The target is an integrase, or possibly one domain of it, from an unclassified Limnohabitans bacterium. The site is largely helical and runs from K144 to V176, with nonpolar side chains such as L147, V157 and F158 among polar ones.

Target sequence: MAAAKSLTPAELQRVLAYIDTQAYAQRNRAMLMMTVAAGLRVSEVAGLTLGDVLDSTGAVRSEVFLASHRVKHGHARTIFINSRLQQELATFIATRTHLDPSFPLFASHRGPRRHFSPNTLAQHFYWLYRKAGVSGASSHSGRKTFLTSLASQGISVFVLAKLAGHKDIKTTMRYVTTSDDMLRKAVELV

Starting binder, a 65-residue minibinder: MSDKEKDLEEVNKHGKHFIAKFIALGADPYDKKAKKKLKKEFLKQGYSEKIIDLALEILKAIFGD

Co-folded model of the target and the binder:
Amino acid sequence: MAAAKSLTPAELQRVLAYIDTQAYAQRNRAMLMMTVAAGLRVSEVAGLTLGDVLDSTGAVRSEVFLASHRVKHGHARTIFINSRLQQELATFIATRTHLDPSFPLFASHRGPRRHFSPNTLAQHFYWLYRKAGVSGASSHSGRKTFLTSLASQGISVFVLAKLAGHKDIKTTMRYVTTSDDMLRKAVELV
Amino acid sequence: MSDKEKDLEEVNKHGKHFIAKFIALGADPYDKKAKKKLKKEFLKQGYSEKIIDLALEILKAIFGD
Repeated sequence: MAAAKSLTPAELQRVLAYIDTQAYAQRNRAMLMMTVAAGLRVSEVAGLTLGDVLDSTGAVRSEVFLASHRVKHGHARTIFINSRLQQELATFIATRTHLDPSFPLFASHRGPRRHFSPNTLAQHFYWLYRKAGVSGASSHSGRKTFLTSLASQGISVFVLAKLAGHKDIKTTMRYVTTSDDMLRKAVELV
Repeated sequence: MSDKEKDLEEVNKHGKHFIAKFIALGADPYDKKAKKKLKKEFLKQGYSEKIIDLALEILKAIFGD
């Protein structure tokens, strides 16, 4: 699979402006921001439920735990949701009429209980970027943008590896100390 | 401190530089041409092959998928 490019700030703004002119603007905005501001993969975005992001009081969580069966390669991880993304999610969720915790956070057009399939959501992003006039972007571009944005601000390679989910580096990372506070502060830089 | 920890700290010390060059070539850990070009450039700059290989491993862990 060819690597997706990262989005420049101008390109990200262009995509957001395009989304705001289209149907499902708040849903599609929040899906994009889950990738660019929290680094989620498309398959992880597709699988989110309302209960994953809302606590028992109905407030948007600052952390979402993805159990091993829910992630590519089976490596459980915590997703850190920064203040901007919490606001985007709250705005979108306020448009929902049914808040059953088991329902998809991002329902497909097939119905309020229907998740996007990962493939359908990947195609959604592919066409979104094309229609917004951003060439070279794919469903992987949001996560790459998240990681490259933090990297360009001098975030340590260890914090970046932790935020990326420790795929092939788990043994190496046992020699490195990071804290949840470091990770939480890092994502606020996006 | 173990030799592995020292090597990792050395990679992190130069992490901004390694990442900047990696991003300039497309931030694709599976691009063999870009990897070869990066390794050649970093060797020329005086980094050891051990440190370069560790940096490339970490970049793949960050940007791979």

Every structure and outcome here is a computational prediction, not an assay result. Each trial modifies the best design so far and is compared with it; substitutions carry forward only where stated. Substitutions always refer to the binder.

## Trial 1

Problem: Loop residue A27 hydrogen-bonds through its backbone to target K144. In helix 3, K60 grazes target D168 and F63 rests on target L147 and T148. Is binding diminished in the A27K, K60M, F63H variant?

Solution: Yes, predicted binding is greatly diminished, and no reliable pose emerges. Polar histidine may suit L147 poorly, but the three effects cannot be separated.

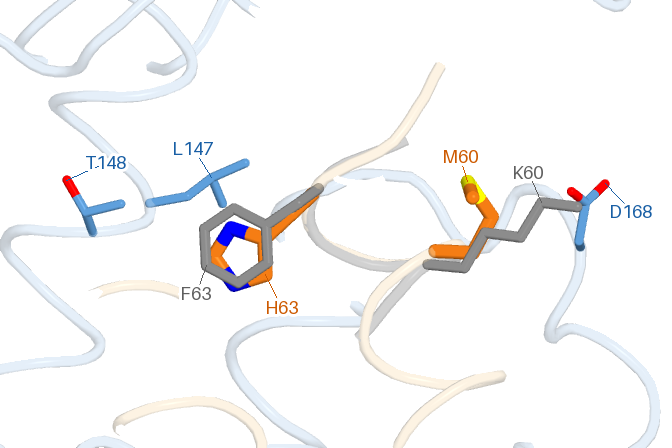
F63H and K60M on the earlier pose near target L147, T148 and D168, with old side chains gray, new ones orange and target residues blue. These views use one predicted model apiece and draw its polar contacts as dashes; the text counts only contacts that most of the models share.

## Trial 2

Problem: E57, in helix 3, only brushes target I169 and T172. Would E57K strengthen the binder's grip?

Solution: No, predicted binding stays roughly where it was. Lysine hydrogen-bonds to T172, perhaps gaining little over bonding with water.

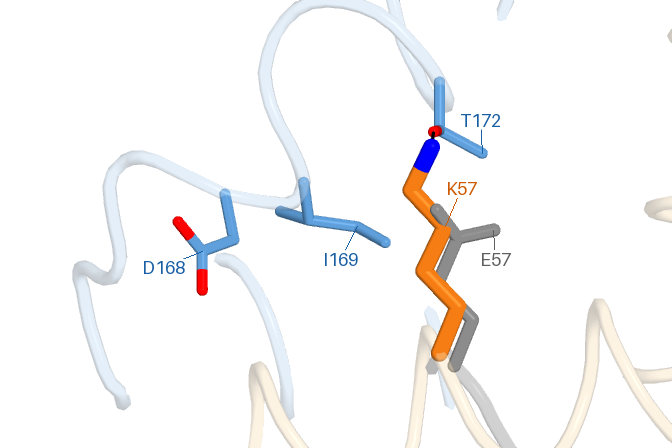
E57K beside target D168, I169 and T172.

## Trial 3

Problem: A61, in helix 3, touches target I169. Does the A61L variant lose affinity?

Solution: No, it gains predicted affinity, and A61L carries forward. Leucine reaches target H166, D168, I169, T172 and M173, probably filling space that alanine leaves empty.

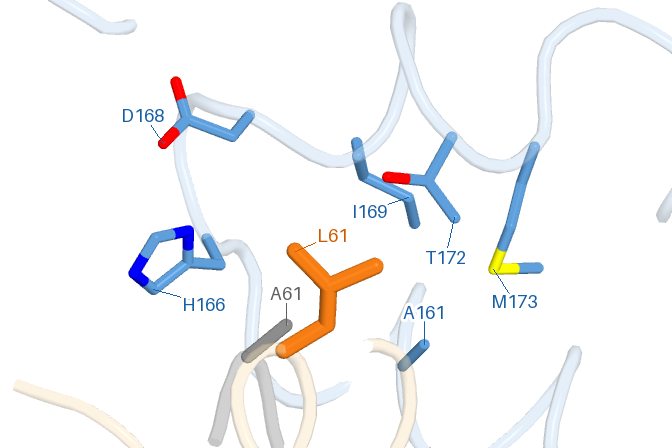
A61L among target A161, H166, D168, I169, T172 and M173.

## Trial 4

Problem: H17, in helix 1, has no lasting target contact. Does H17N help or hurt?

Solution: Neither, by prediction. Asparagine also stays clear of the target, which likely explains the tolerance.

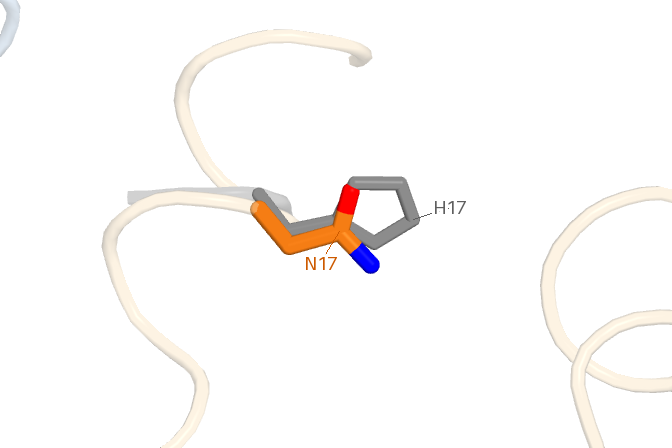
H17N, with no target residue close enough to draw.

## Trial 5

Problem: E10, in helix 1, also lacks a lasting target contact. Does E10D make this a weaker binder?

Solution: No, predicted binding is essentially unchanged. Aspartate keeps the charge and remains off the interface.

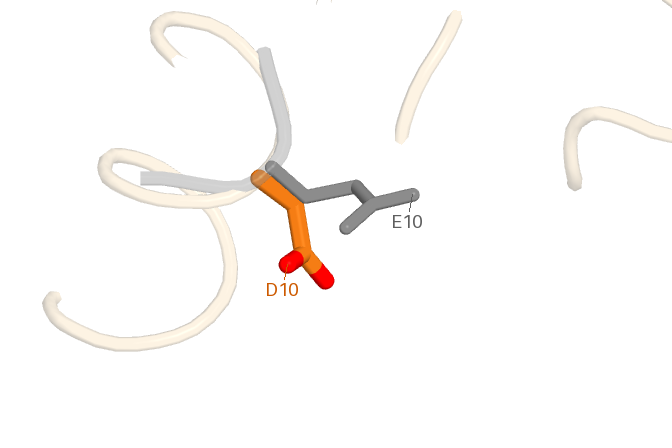
E10D, with no target residue in drawing range.

## Trial 6

Problem: In helix 1, K4 lies against target Y175 and I23 against target T148. Do K4L and I23D make the binder stickier?

Solution: Yes, it is predicted to be stickier, and both carry forward. L4 touches T172 as well as Y175. D23 keeps T148, adding a hydrogen bond to target S6 and a salt bridge to target K144. Nonpolar packing and charge pairing could each contribute.

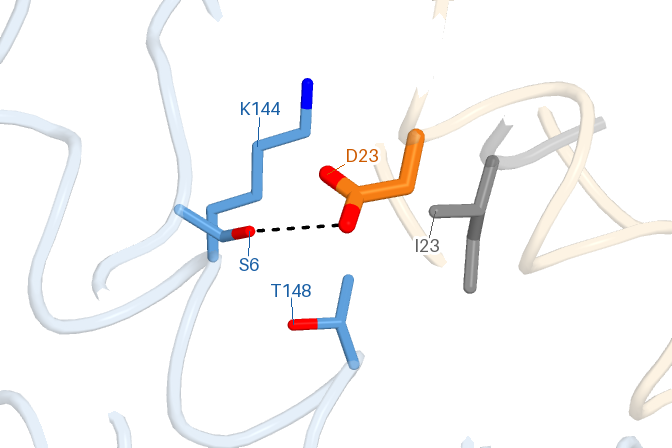
I23D near target S6, K144 and T148.

## Trial 7

Problem: D23 now engages target S6, K144 and T148. Is binding diminished in the D23E variant?

Solution: Yes, predicted binding is diminished. Glutamate keeps the S6 bond but loses the salt bridge and the T148 contact. With the charge unchanged, its extra length seems to spoil the fit.

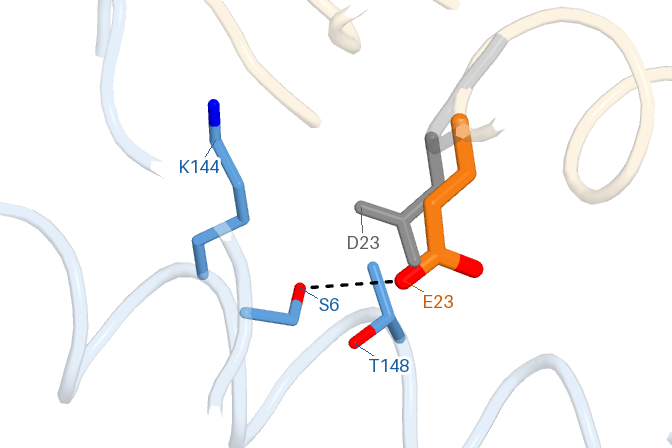
D23E near target S6, K144 and T148.

## Trial 8

Problem: N12, in helix 1, sits against target S156, V157 and F158 and hydrogen-bonds to the V157 backbone. L54, in helix 3, touches target T172, while F63 covers target K144, L147 and T148. Would N12T, L54D and F63L strengthen the grip?

Solution: No, the predicted grip is far weaker, with no dependable pose. Threonine may miss the backbone bond, aspartate adds charge at a packing contact, and leucine covers less than phenylalanine. Any could be responsible.

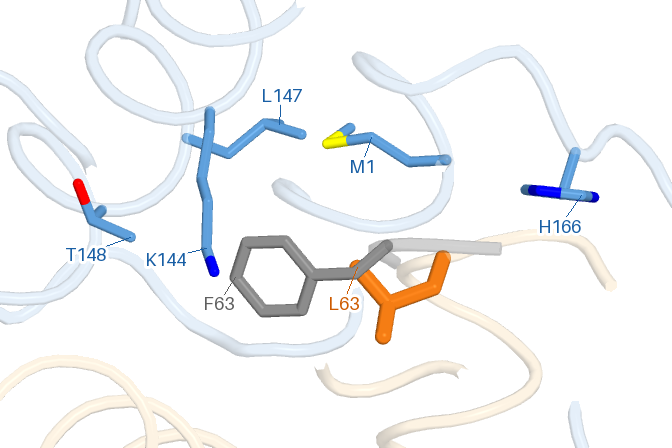
F63L on the earlier pose, near target M1, K144, L147, T148 and H166.

## Trial 9

Problem: L8, in helix 1, leans on target F158 and T172. Does the L8A variant lose affinity?

Solution: No, predicted affinity is about preserved. Alanine touches F158 and Y175, and binder E5 gains a backbone hydrogen bond to Y175, perhaps offsetting packing lost elsewhere.

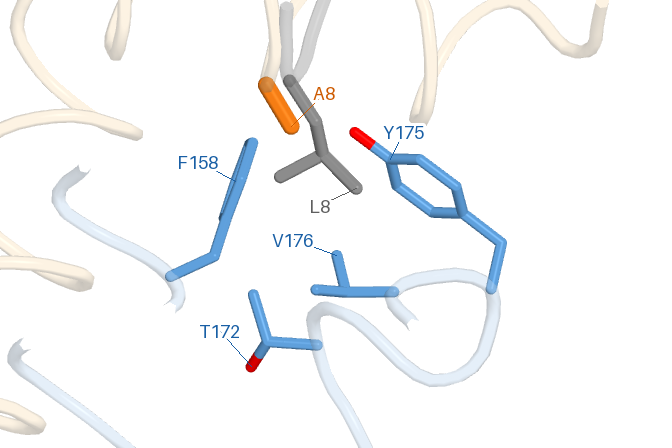
L8A near target F158, T172, Y175 and V176.

## Trial 10

Problem: N12 bonds to the target's V157 backbone, and D23 engages target S6, K144 and T148. Do N12A and D23E help or hurt?

Solution: They hurt predicted binding badly, leaving no trustworthy pose. D23E alone costs less, so removing asparagine's hydrogen-bonding amide probably adds to the damage.

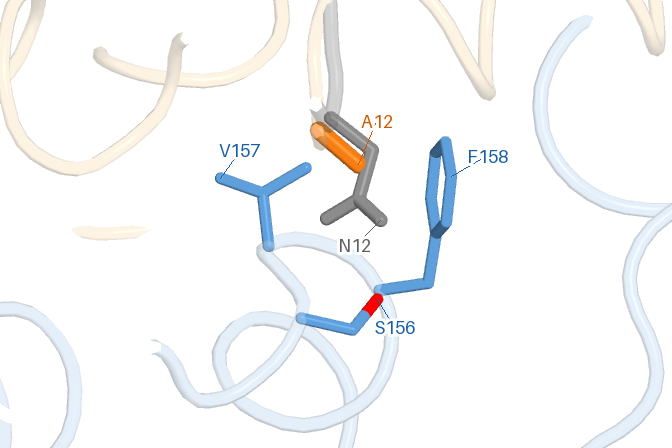
N12A beside target S156, V157 and F158.

## Trial 11

Problem: Loop residue D28 touches target M1, while A24 in helix 1 and Q45 in helix 2 have no lasting target contact. Do A24S, D28Q and Q45E make this a weaker binder?

Solution: No, a stronger one by prediction, and all three carry forward. Q28 just grazes target K144; S24 and E45 stay off the target. Binder I19 gains target T148, A27 gains target A4, and G26 regains a backbone bond to K144, although D23 loses its salt bridge. These shifts do not clearly explain the improvement.

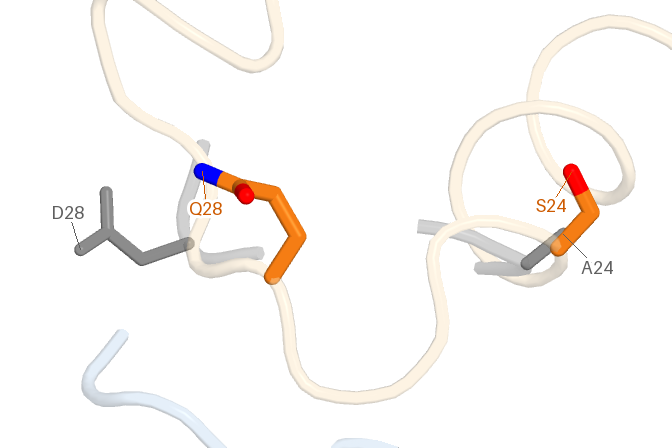
D28Q and A24S, with the old binder laid onto the new pose and no target residue close enough to draw.

## Trial 12

Problem: F22, in helix 1, lies against target K144. Does F22D make the binder stickier?

Solution: No, it is predicted to be far less sticky. Aspartate forms a salt bridge with K144, but the I19 contact with T148 and the G26 bond to K144 disappear. The ring's packing, perhaps also within the binder, seems worth more than the charge pair.

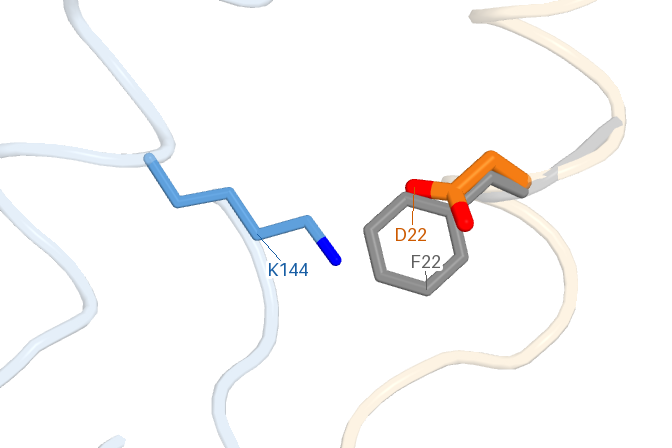
F22D beside target K144.

## Trial 13

Problem: K16, in helix 1, touches target S152 and hydrogen-bonds to its backbone. Is binding diminished in the K16F variant?

Solution: No, predicted binding is about the same. Phenylalanine rests on target A151 and S152, so packing may compensate for the lost bond.

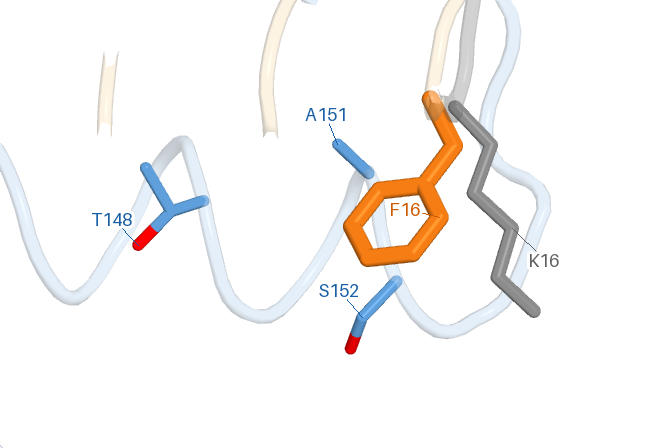
K16F near target T148, A151 and S152.

## Trial 14

Problem: E5, in helix 1, touches target Y175. In loops, P29 meets target A2 and A3, and G64 bonds through its backbone to target H166. Would E5D, P29A and G64S strengthen the grip?

Solution: No, the predicted grip weakens sharply. D5 trades Y175 for a salt bridge with target R174, A29 loses contact, and S64 keeps the H166 bond. Binder L4, I19 and F22 also lose packing, which the new charge pairing apparently cannot replace. No single substitution can be blamed.

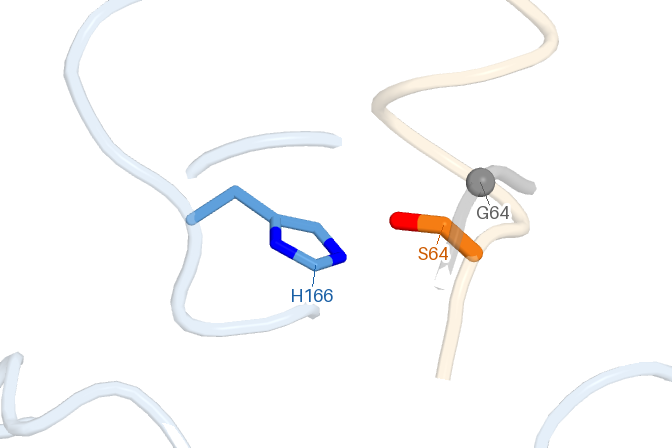
G64S beside target H166.

## Trial 15

Problem: Loop residue A27 touches target A4, their backbones hydrogen-bonded, and I58 in helix 3 meets target V157. Does the A27Y, I58V variant lose affinity?

Solution: No, predicted affinity is roughly preserved. Tyrosine keeps the bond and also reaches target A3 and G136, while valine still meets V157. The extra contact may be too peripheral to matter, or offset by the smaller valine.

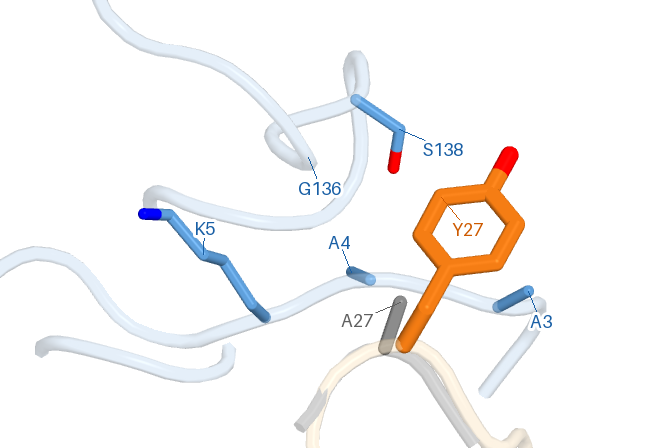
A27Y near target A3, A4, K5, G136 and S138.

## Trial 16

Problem: In helix 3, L54 now has no lasting target contact, I58 meets target V157, and F63 covers target L147 and T148. Do L54R, I58L and F63H help or hurt?

Solution: They hurt predicted binding severely, and no reliable pose is found. F63H also appears in trial 1, raising suspicion against it without isolating it.

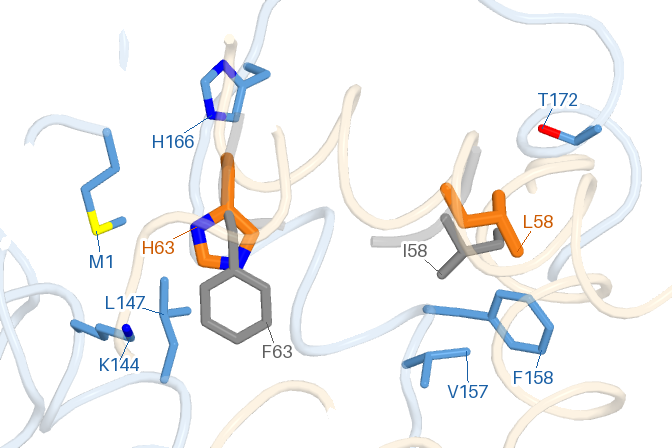
F63H and I58L on the earlier pose, near target M1, K144, L147, V157, F158, H166 and T172.

## Trial 17

Problem: E5 touches target Y175, I19 in helix 1 sits on target T148 and A151, and Q28 grazes target K144. Do E5R, I19K and Q28E make this a weaker binder?

Solution: Yes, far weaker by prediction, with no credible pose. Burying lysine at the snug position 19 is a plausible cause, though the other two charge changes may contribute.

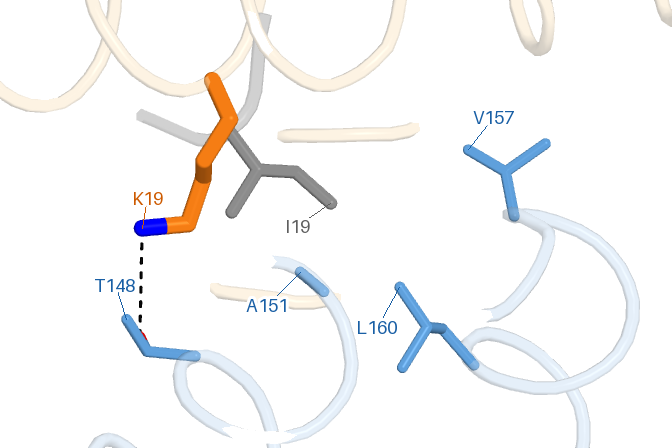
I19K near target T148, A151, V157 and L160.

## Trial 18

Problem: L54 is off the target, E57 barely reaches target K170, and F63 covers target L147 and T148. Do L54A, E57D and F63M make the binder stickier?

Solution: No, it is predicted to be much less sticky. A54 and D57 make no lasting contact, and M63 touches K144 and L147 but not T148. Flexible methionine may replace the ring poorly, though alanine and aspartate could also unsettle helix 3.

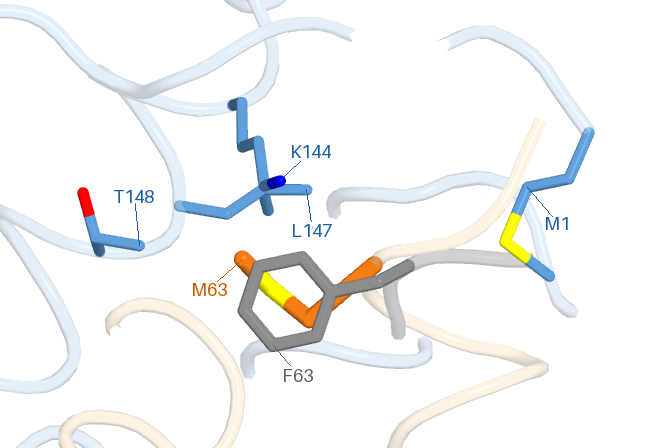
F63M near target M1, K144, L147 and T148.

## What the target wants

The best design overall comes from trial 11 and carries K4L, I23D, A24S, D28Q, Q45E and A61L. Its predicted binding is far better than the starting design's, and its interface is modelled with confidence.

Final binder: MSDLEKDLEEVNKHGKHFIAKFDSLGAQPYDKKAKKKLKKEFLKEGYSEKIIDLALEILKLIFGD

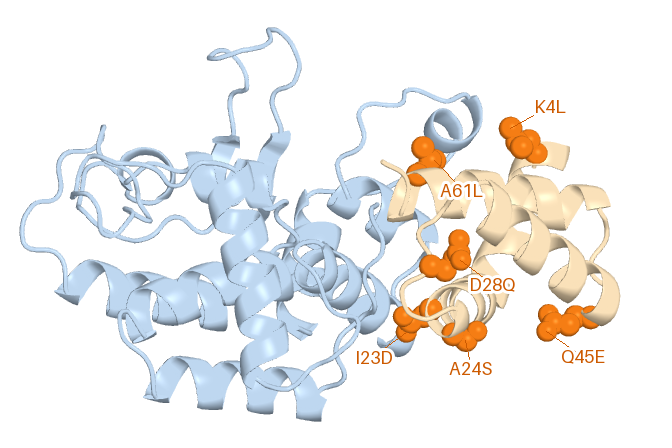
The final complex, with the target pale blue, the binder pale orange and side chains that differ from the start as orange spheres.

The predictions favor a nonpolar center: binder I19, I58, I62 and F63 against target L147, T148, A151, V157, L160 and A161, with F22 on target K144. They favor leucine over alanine at binder position 61, although its contacts do not persist in the final model. Binder L4, E5 and L8 cover target F158, T172 and Y175.

The favored polar side chains are N12, bonding to the target's V157 backbone, and D23, reaching target S6, where aspartate is preferred to glutamate. Binder G26, A27 and G64 add backbone hydrogen bonds. Positions 8, 10, 16, 17 and 57 tolerate the single substitutions tried.

The predictions argue against trading the F22 ring for a charge, even one that forms a salt bridge. They also discourage replacing N12, I19 or F63, though that evidence comes only from combined substitutions.